# Nanobody mutations against an archaeal SCP2 domain-containing protein

A surface that mixes exposed hydrophobic side chains, charges and open backbone asks a binder to cover the greasy parts without leaving polar groups buried and unpaired. This site on an archaeal SCP2 domain-containing protein posed that problem to a 124-residue nanobody. All structures and binding outcomes here were predictions, with no affinity measurements behind them.

Target: MGQKSGGRKMSGLKTFLEELTKKINEKALNLVKEWIGDKYHGKIIEFEVGDIKGMQKAYHIVFTKKGAKFKEGEYPSPDLIYRSDEETLKGVLAGKIPEKEVRKTWKLIIMGDAHEMDPFSHIVATALKG

Starting nanobody: EVQLLESGGGEVQPGGSLRLSCAASGFTSSRSLDSWYRQAPGKQREWVSYITDDGRTDYAESVKGRFTISRDNAKNTLYLQMSSLRAEDTAVYYCAKIEARRGGGDSVTYYEVWGQGTLVTVKP

The two are predicted to dock like this:
């Protein structure tokens, strides 16, 4: 209990996604492999800091059969895009903010292939257990 | 799939008015966000206005007070009423829609649809 630094504040989105990527590789790698299957060409999930007017900055995670890799910047054709402010993105990914509520008000916009949402969400939830 | 078609562009003198229309065809849902963008020659595409499914609107600072976005849900048509037009409003105007993708289960995403654009030229 006293072994962990429980006083660390929530980090910015970049750091959060970097840490999430590491946890995915540590705790959810088998789920990533199931999701990717035999495809050499991976899947790209993009996170855009912005609103319905547009975005200010972007990050993406590349998923291949070897795992997840964090990258800064836009990807030309992501499979799935999550756009919101940084706190909402972190909160939704961490399971602390109900996704449906923030989508109803256009505070969170999810674009792309709907088939990717459930596998990605399951991977994130598995990685953050604990 | 939804398709968008803009109309109403043309040449107009400074101070004049135009109304752009964007007709949506195909399946549409009650959950959408409608927008206008424009692209002047040699410039990046810029956001002009949006209207949400519950009727909230916003405008780029450069057009506030001169442009009005509206929507007729019965006709599936988005409008941009432009008045007090200036030379710097010369651009190709695009409508865009973020539309809910019809799918199974509880997973819902949106997709973005763009029209091909309509040219507005404000002459000196």
């Amino acid at each position: 209990m006293g072994q962990k630094s429980g006083g660390r504040k929530m980090s910015g989105l970049k750091t959060f996604l970097e840490e999430l990527t590491k946890k995915i590789n540590e705790k959810a790698l088998n789920l990533v492999k199931e999701w990717i299957g035999d495809k050499y060409h991976g899947k790209i999930i993009e996170f855009e800091v912005g609103d319905i007017k547009g975005m200010q900055k972007a990050y993406h995670i590349v998923f291949t059969k070897k795992g997840a890799k964090f990258k800064e910047g836009e990807y030309p054709s992501p499979d799935l895009i999550y756009r919101s402010d940084e706190e909402t993105l972190k909160g939704v990914l961490a399971g602390k903010i109900p996704e449906k509520e923030v989508r109803k008000t256009w505070k969170l916009i999810i674009m792309g292939d709907a088939h990717e949402m459930d596998p990605f969400s399951h991977i994130v939830a598995t990685a953050l257990k604990g | 799939e939804v398709q968008l078609l803009e109309s109403g562009g043309g040449e107009v003198q400074p101070g004049g008015s135009l109304r752009l229309s964007c007709a949506a065809s195909g399946f549409t849902s009650s959950r959408s966000l409608d927008s206008w963008y424009r692209q002047a020659p040699g410039k990046q595409r810029e956001w002009v206005s949006y209207i949400t499914d519950d009727g909230r609107t916003d405008y780029a600072e450069s057009v506030k007070g001169r442009f009005t976005i509206s929507r007729d849900n019965a006709k599936n048509t988005l409008y941009l009423q432009m008045s007090s037009l200036r030379a710097e409003d010369t651009a190709v105007y695009y409508c865009a829609k973020i539309e809910a993708r019809r799918g199974g289960g509880d997973s819902v995403t949106y997709y973005e649809v763009w029209g091909q654009g309509t040219l507005v030229t404000v002459k000196p």

Residues were numbered sequentially along each chain, not by an antibody scheme. In the starting model, the binder's CDR3 ran along target I109 to G112, all three CDRs met target W106, and CDR1, CDR2 and the framework shared the target loop holding I52 and K53. Each variant was made from the parent, meaning the best design up to that point, and all mutations were in the binder.

## S32M/D58Y

S32 in CDR1 grazed target W106, and D58 in CDR2 formed a salt bridge with target K53. The predicted call on S32M/D58Y was worse. The variant could not be placed reliably. Losing the charge pair was a plausible cause, although the mutations were not separated.

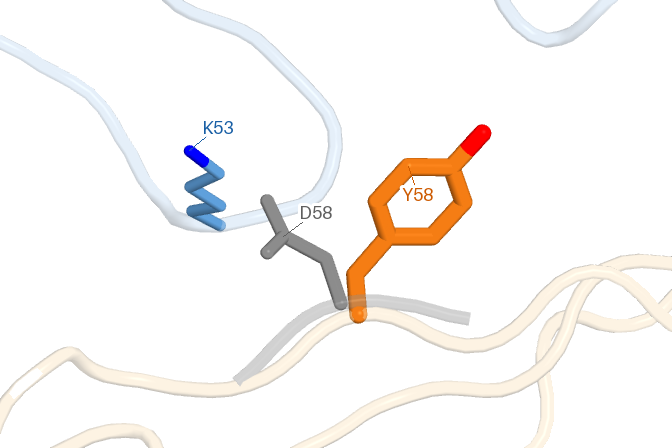
D58Y beside target K53, overlaid on the parent's pose, with the old side chain gray, the new one orange and the target blue. Only one of the repeated predictions is pictured each time, with dashes for its possible hydrogen bonds; the discussion ignores those that don't recur across predictions.

## L33I/D53Y

L33 in CDR1 lay against target I52 and W106, while D53 in CDR2 touched and hydrogen-bonded to that tryptophan. Against the parent, the variant was predicted to bind more weakly. No dependable complex emerged. Isoleucine branches closer to the backbone and tyrosine is much larger than aspartate, so either may have disturbed the fit.

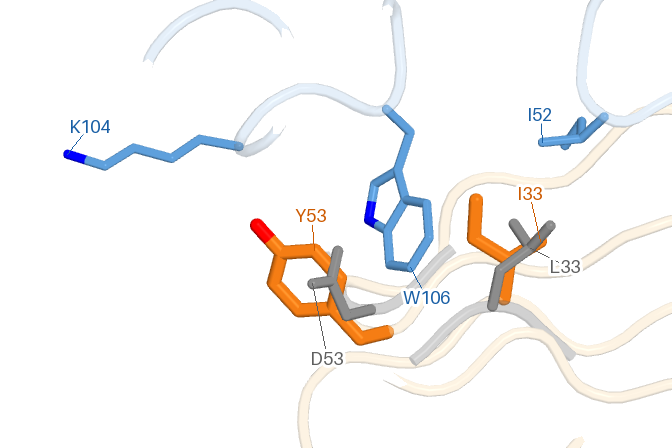
L33I/D53Y with target I52, K104 and W106.

## D53V/Y110L

D53 hydrogen-bonded to target W106. Y110 in CDR3 rested on the same ring and paired its backbone with target I110 and G112. The modelled interaction lost strength against the parent, and its geometry was uncertain. Valine's side chain cannot accept a hydrogen bond, which may have contributed.

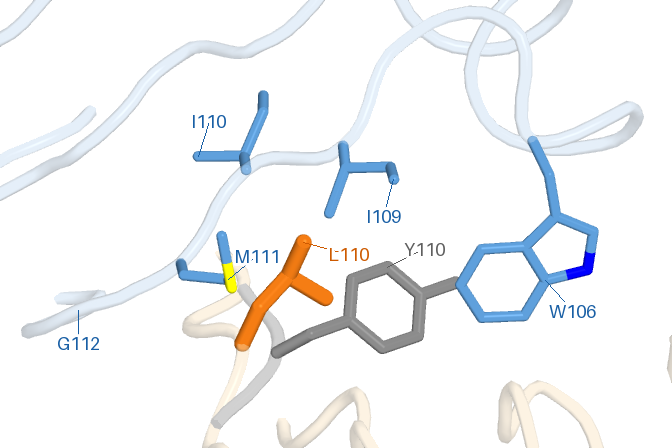
Y110L overlaid on the parent's pose, near target W106 and I109 to G112.

## I98L/Y111S

In CDR3, I98 contacted target W106 and I109, whereas Y111 had no stable partner on the target. When evaluated, I98L/Y111S helped predicted binding, and it became the parent. L98 kept the same neighbours, S111 stayed free of the target, and binder R101 settled against target G112. Leucine may have fitted better, or serine may have let the loop adjust.

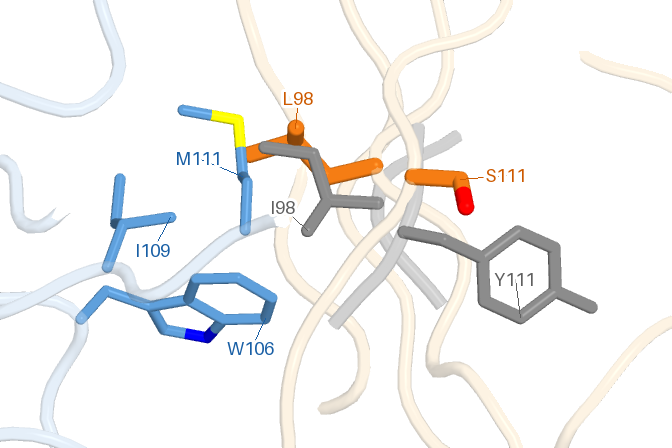
I98L/Y111S with target W106, I109 and M111.

## D53V/D106Q

In this parent, D53 only brushed target W106, as D106 in CDR3 did target K100. Computationally, the variant bound less favorably than the parent. Neither new residue held a contact. Binder R101 left target G112, while binder V108 gained a backbone hydrogen bond to target R103. Removing negative charge near a lysine-rich stretch of the target may have reduced attraction.

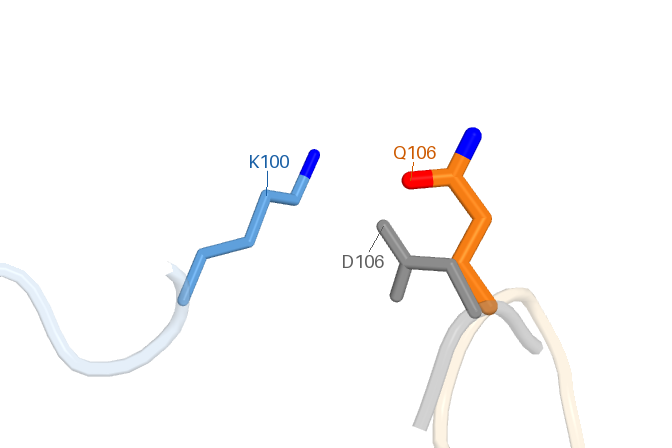
D106Q with target K100.

## D58L/T109Y

D58 paired with target K53. T109 in CDR3 nestled among target I110, M111, A114 and M117 and hydrogen-bonded to the backbone of target G112. Had D58L/T109Y gone ahead, the parent would have been the better predicted binder by far. No convincing pose was found. Leucine removed the charge, and tyrosine was probably too large for the threonine's space.

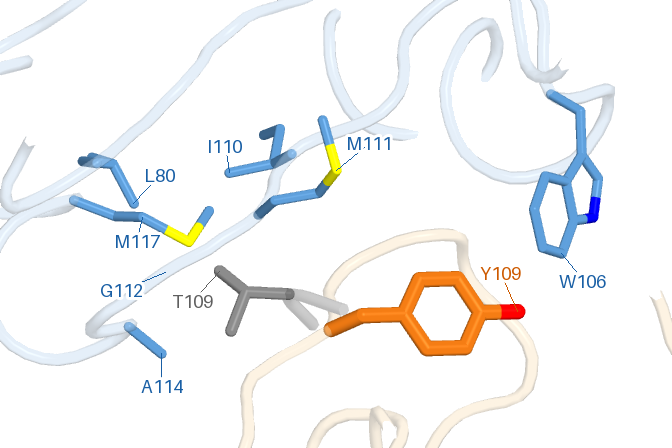
T109Y among target I110, M111, G112, A114 and M117.

## T109M/E112Y

T109 occupied its niche beside target G112, and E112 in CDR3 lightly touched target R83. The computed call on T109M/E112Y was far worse. The binder's position was left unresolved. Methionine suits hydrophobic surroundings but may have been too long here, and a cost from E112Y could not be excluded.

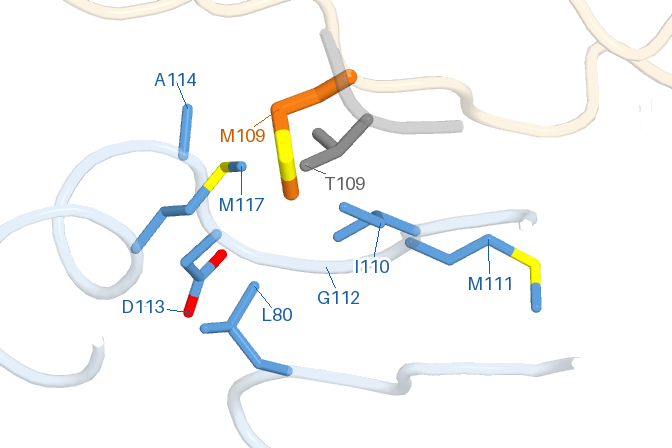
T109M with target L80, I110 to A114, and M117.

## A100P/V108Y

In CDR3, A100 made no lasting target contact, and V108 skimmed target R103 and I110. Against the parent, the variant was predicted to bind more tightly, so both mutations were carried forward. P100 remained off the target, and Y108 only grazed target R103 and M117. These contacts did not explain the gain, though proline may have stiffened the loop.

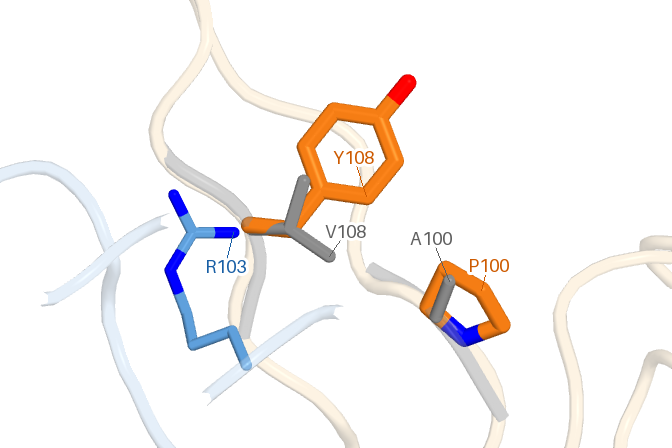
A100P/V108Y with target R103.

## T109Q/Y110I

T109 and Y110 both hydrogen-bonded to the target backbone at G112, with the threonine in its niche and the tyrosine on target W106. The modelled interaction lost a great deal of strength against the parent, and no trustworthy arrangement remained. A longer polar side chain in the niche, or a β-branched one next to it, may have upset the backbone pairing.

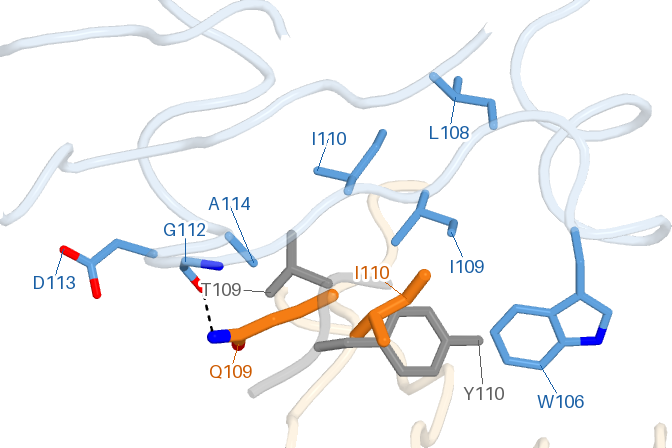
T109Q/Y110I with target W106, I109, I110, G112 and A114.

## L33V/D58Q

L33 spanned target I52 and W106, and D58 balanced the charge of target K53. On evaluation, L33V/D58Q badly hurt predicted binding. The model gave no reliable contacts to inspect. Valine has less reach than leucine and glutamine cannot form a salt bridge, so both may have loosened the hold on this target loop.

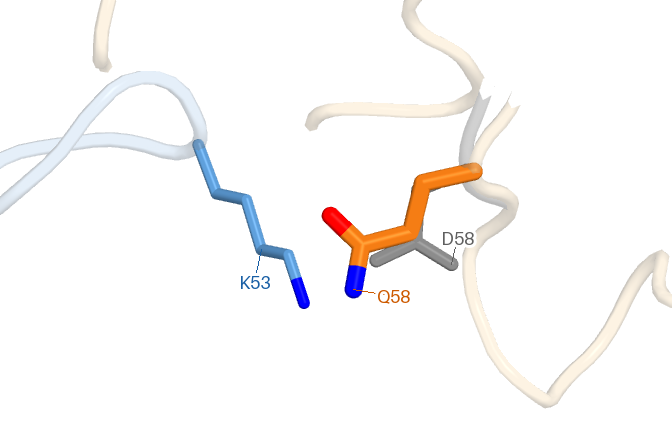
D58Q overlaid on the parent's pose, beside target K53.

## D53V/D106E

In the current parent, D53 touched and hydrogen-bonded to target W106, and D106 formed a salt bridge with target K100. Computationally, the variant bound far less favorably, with no well-defined pose. Because glutamate preserved the charge at 106, suspicion fell on D53V, although the longer acid could also have mattered.

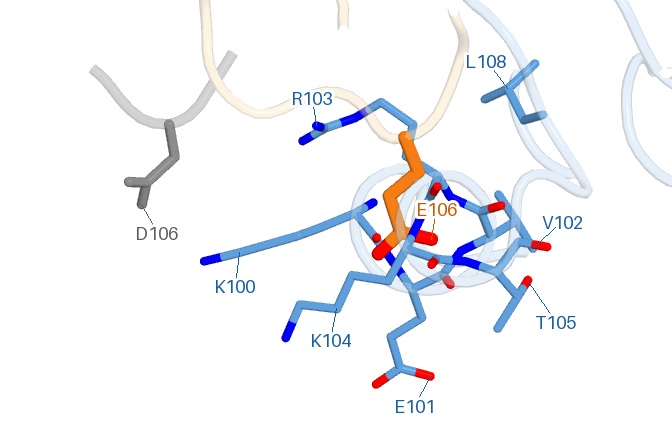
D106E overlaid on the parent's pose, near target K100 to T105.

## R101N/T109N

R101 in CDR3 had no persistent target contact in this parent, while T109 filled its niche and bonded to target G112. Had R101N/T109N gone ahead, the parent would have remained the better predicted binder.

N109 kept target I110 and A114 but lost target M111, G112 and M117, and N101 now hydrogen-bonded to the backbone of target G112. Binder Y108 gained target K104, and binder S107 lost target M117. The more polar asparagine probably suited the hydrophobic niche less well.

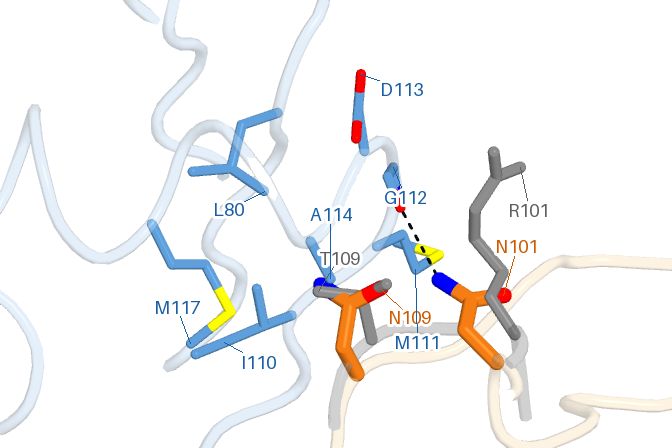
R101N/T109N with target I110, M111, G112, A114 and M117.

## R101M/T109V

R101 again started without a steady partner, and T109 with its packing and its hydrogen bond to target G112. The predicted call on R101M/T109V was no real difference, and the parent was kept.

V109 sat against target I110, M111 and A114 without that bond, and M101 brushed target G112. Binder D106 paired with target R103, binder Y108 met target K104, and binder S107 lost target M117. Valine is shaped like threonine, suggesting that shape mattered more than the hydroxyl, though the new contacts may have compensated.

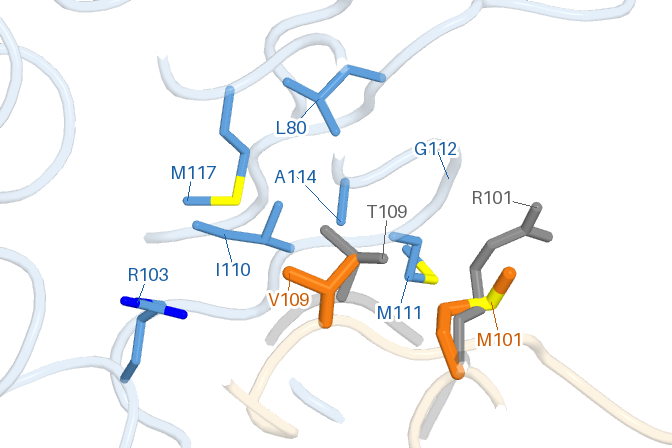
R101M/T109V with target R103, I110, M111, G112 and A114.

## R31L/Y110L

R31 in CDR1 made glancing contact with target W106. Y110 leaned on that ring and paired with the backbone of target I110 and G112. The variant and the parent were predicted to bind about equally, so the parent stayed.

Binder L31 still grazed target W106. Binder L110 covered target W106 and I109, keeping the backbone bond to target I110 but not G112, and binder S107 lost target M117. Leucine apparently supplied enough hydrophobic surface to replace the ring in this setting.

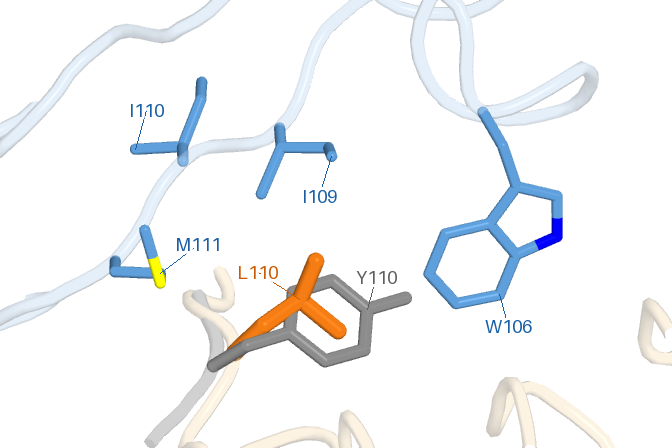
Y110L with target W106, I109, I110 and M111.

## Y50R/D53K

In CDR2, Y50 pressed against target I52, and D53 hydrogen-bonded to target W106. The modelled interaction fell far below the parent's strength, and the binder could not be positioned with confidence. Besides replacing those contacts, the mutations put positive charge near the target's K53, which may have repelled it.

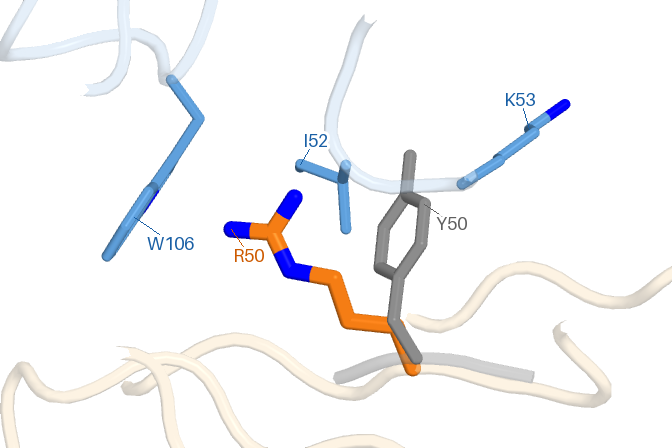
Y50R overlaid on the parent's pose, with target I52, K53 and W106.

## L33W/Y50T

L33 and Y50 both lay against target I52, and L33 also reached target W106. When evaluated, L33W/Y50T hurt predicted binding.

W33 contacted only target W106, and T50 scarcely reached target I52. Binder T52 lost its packing on target W106, and binder D53 its hydrogen bond there. Binder L98 traded target I109 for I52, while binder E112 gained a salt bridge with target R83. The bulky new ring may have displaced CDR2 from the target's tryptophan.

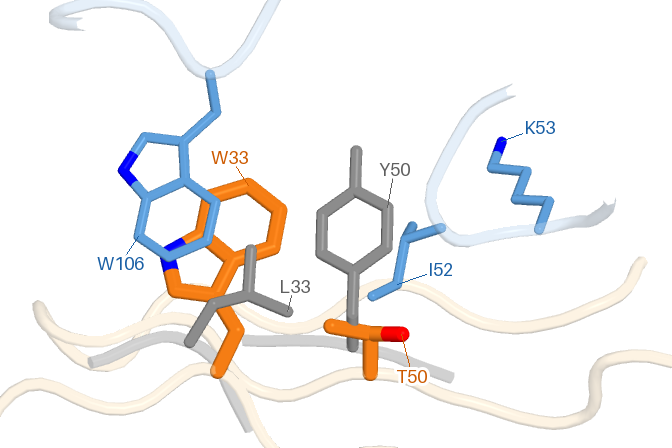
L33W/Y50T with target I52, K53 and W106.

## D58Q/Y110M

D58 held the salt bridge to target K53, and Y110 joined target W106 and the nearby target backbone. Computationally, the variant bound much less favorably than the parent. It yielded no credible pose. Since position 110 had accepted leucine in one variant, the lost charge seemed the likelier cause, but methionine was never tested alone.

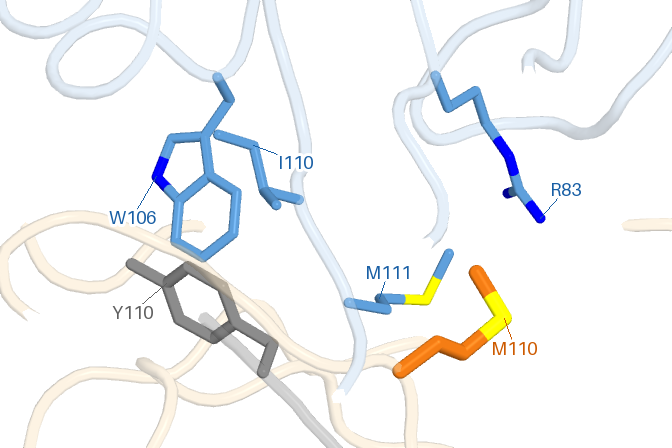
Y110M overlaid on the parent's pose, with target R83, W106, I110 and M111.

## R31Y/R102K

R31 lightly touched target W106, and R102 in CDR3 had no regular target contact. With R31Y/R102K in place, the parent was predicted to be outperformed, and both mutations were kept. Y31 still only brushed target W106, while K102 grazed target A114 and H115. Such marginal contacts did not account for the improvement or show which mutation produced it.

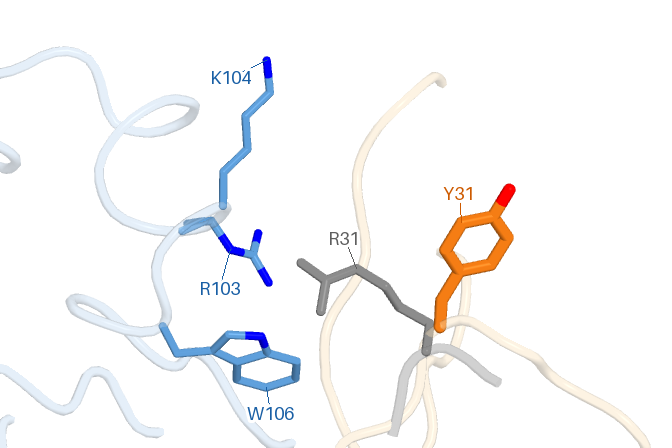
R31Y with target R103, K104 and W106.

## R31Y/I98L/A100P/R102K/V108Y/Y111S

The best design overall combined I98L/Y111S, A100P/V108Y and R31Y/R102K. It was predicted to bind far better than the start, with moderate confidence in its interface. In that model, binder Y108 lay against target R103 and made a backbone hydrogen bond to it.

Final nanobody: EVQLLESGGGEVQPGGSLRLSCAASGFTSSYSLDSWYRQAPGKQREWVSYITDDGRTDYAESVKGRFTISRDNAKNTLYLQMSSLRAEDTAVYYCAKLEPRKGGGDSYTYSEVWGQGTLVTVKP

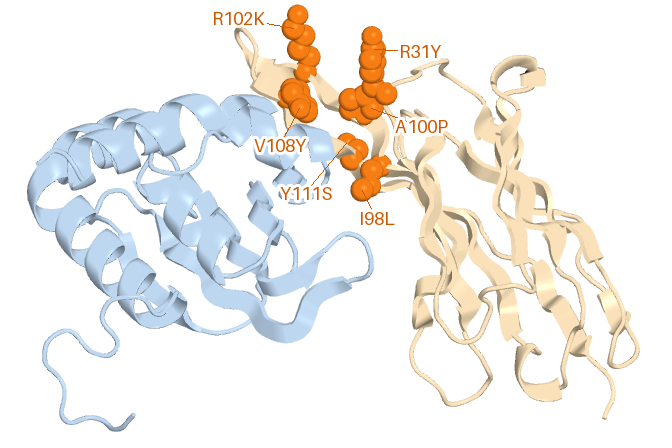
The whole final complex, with the target pale blue, the binder pale orange and side chains that differ from the start as orange spheres.

## What the predictions favored

The predictions favored a CDR3 that paired its backbone with target I110 and G112. Binder position 109 suited a small β-branched residue, threonine or valine, whereas every variant with tyrosine, methionine, glutamine or asparagine there fared worse. Binder position 110 suited a hydrophobic group against target W106, either tyrosine or, in one pairing, leucine.

Around target I52 and W106, the models favored keeping binder L33, Y50 and T52, with an aliphatic residue at 98. They also favored aspartate at binder 53, to hydrogen-bond with target W106, and at binder 58, to pair with target K53. Support came from binder Y37 at the backbone of target I52, binder W47 at target K53, and binder S107 at target D118.

Predicted gains came from a conservative swap at 98 and from mutations at or beyond the rim of the interface. Because mutations came in pairs, single-position preferences remained inferences. Taken together, the predictions argued against removing those CDR2 acids, reshaping the side chains at 33 and 50, or enlarging the one at 109.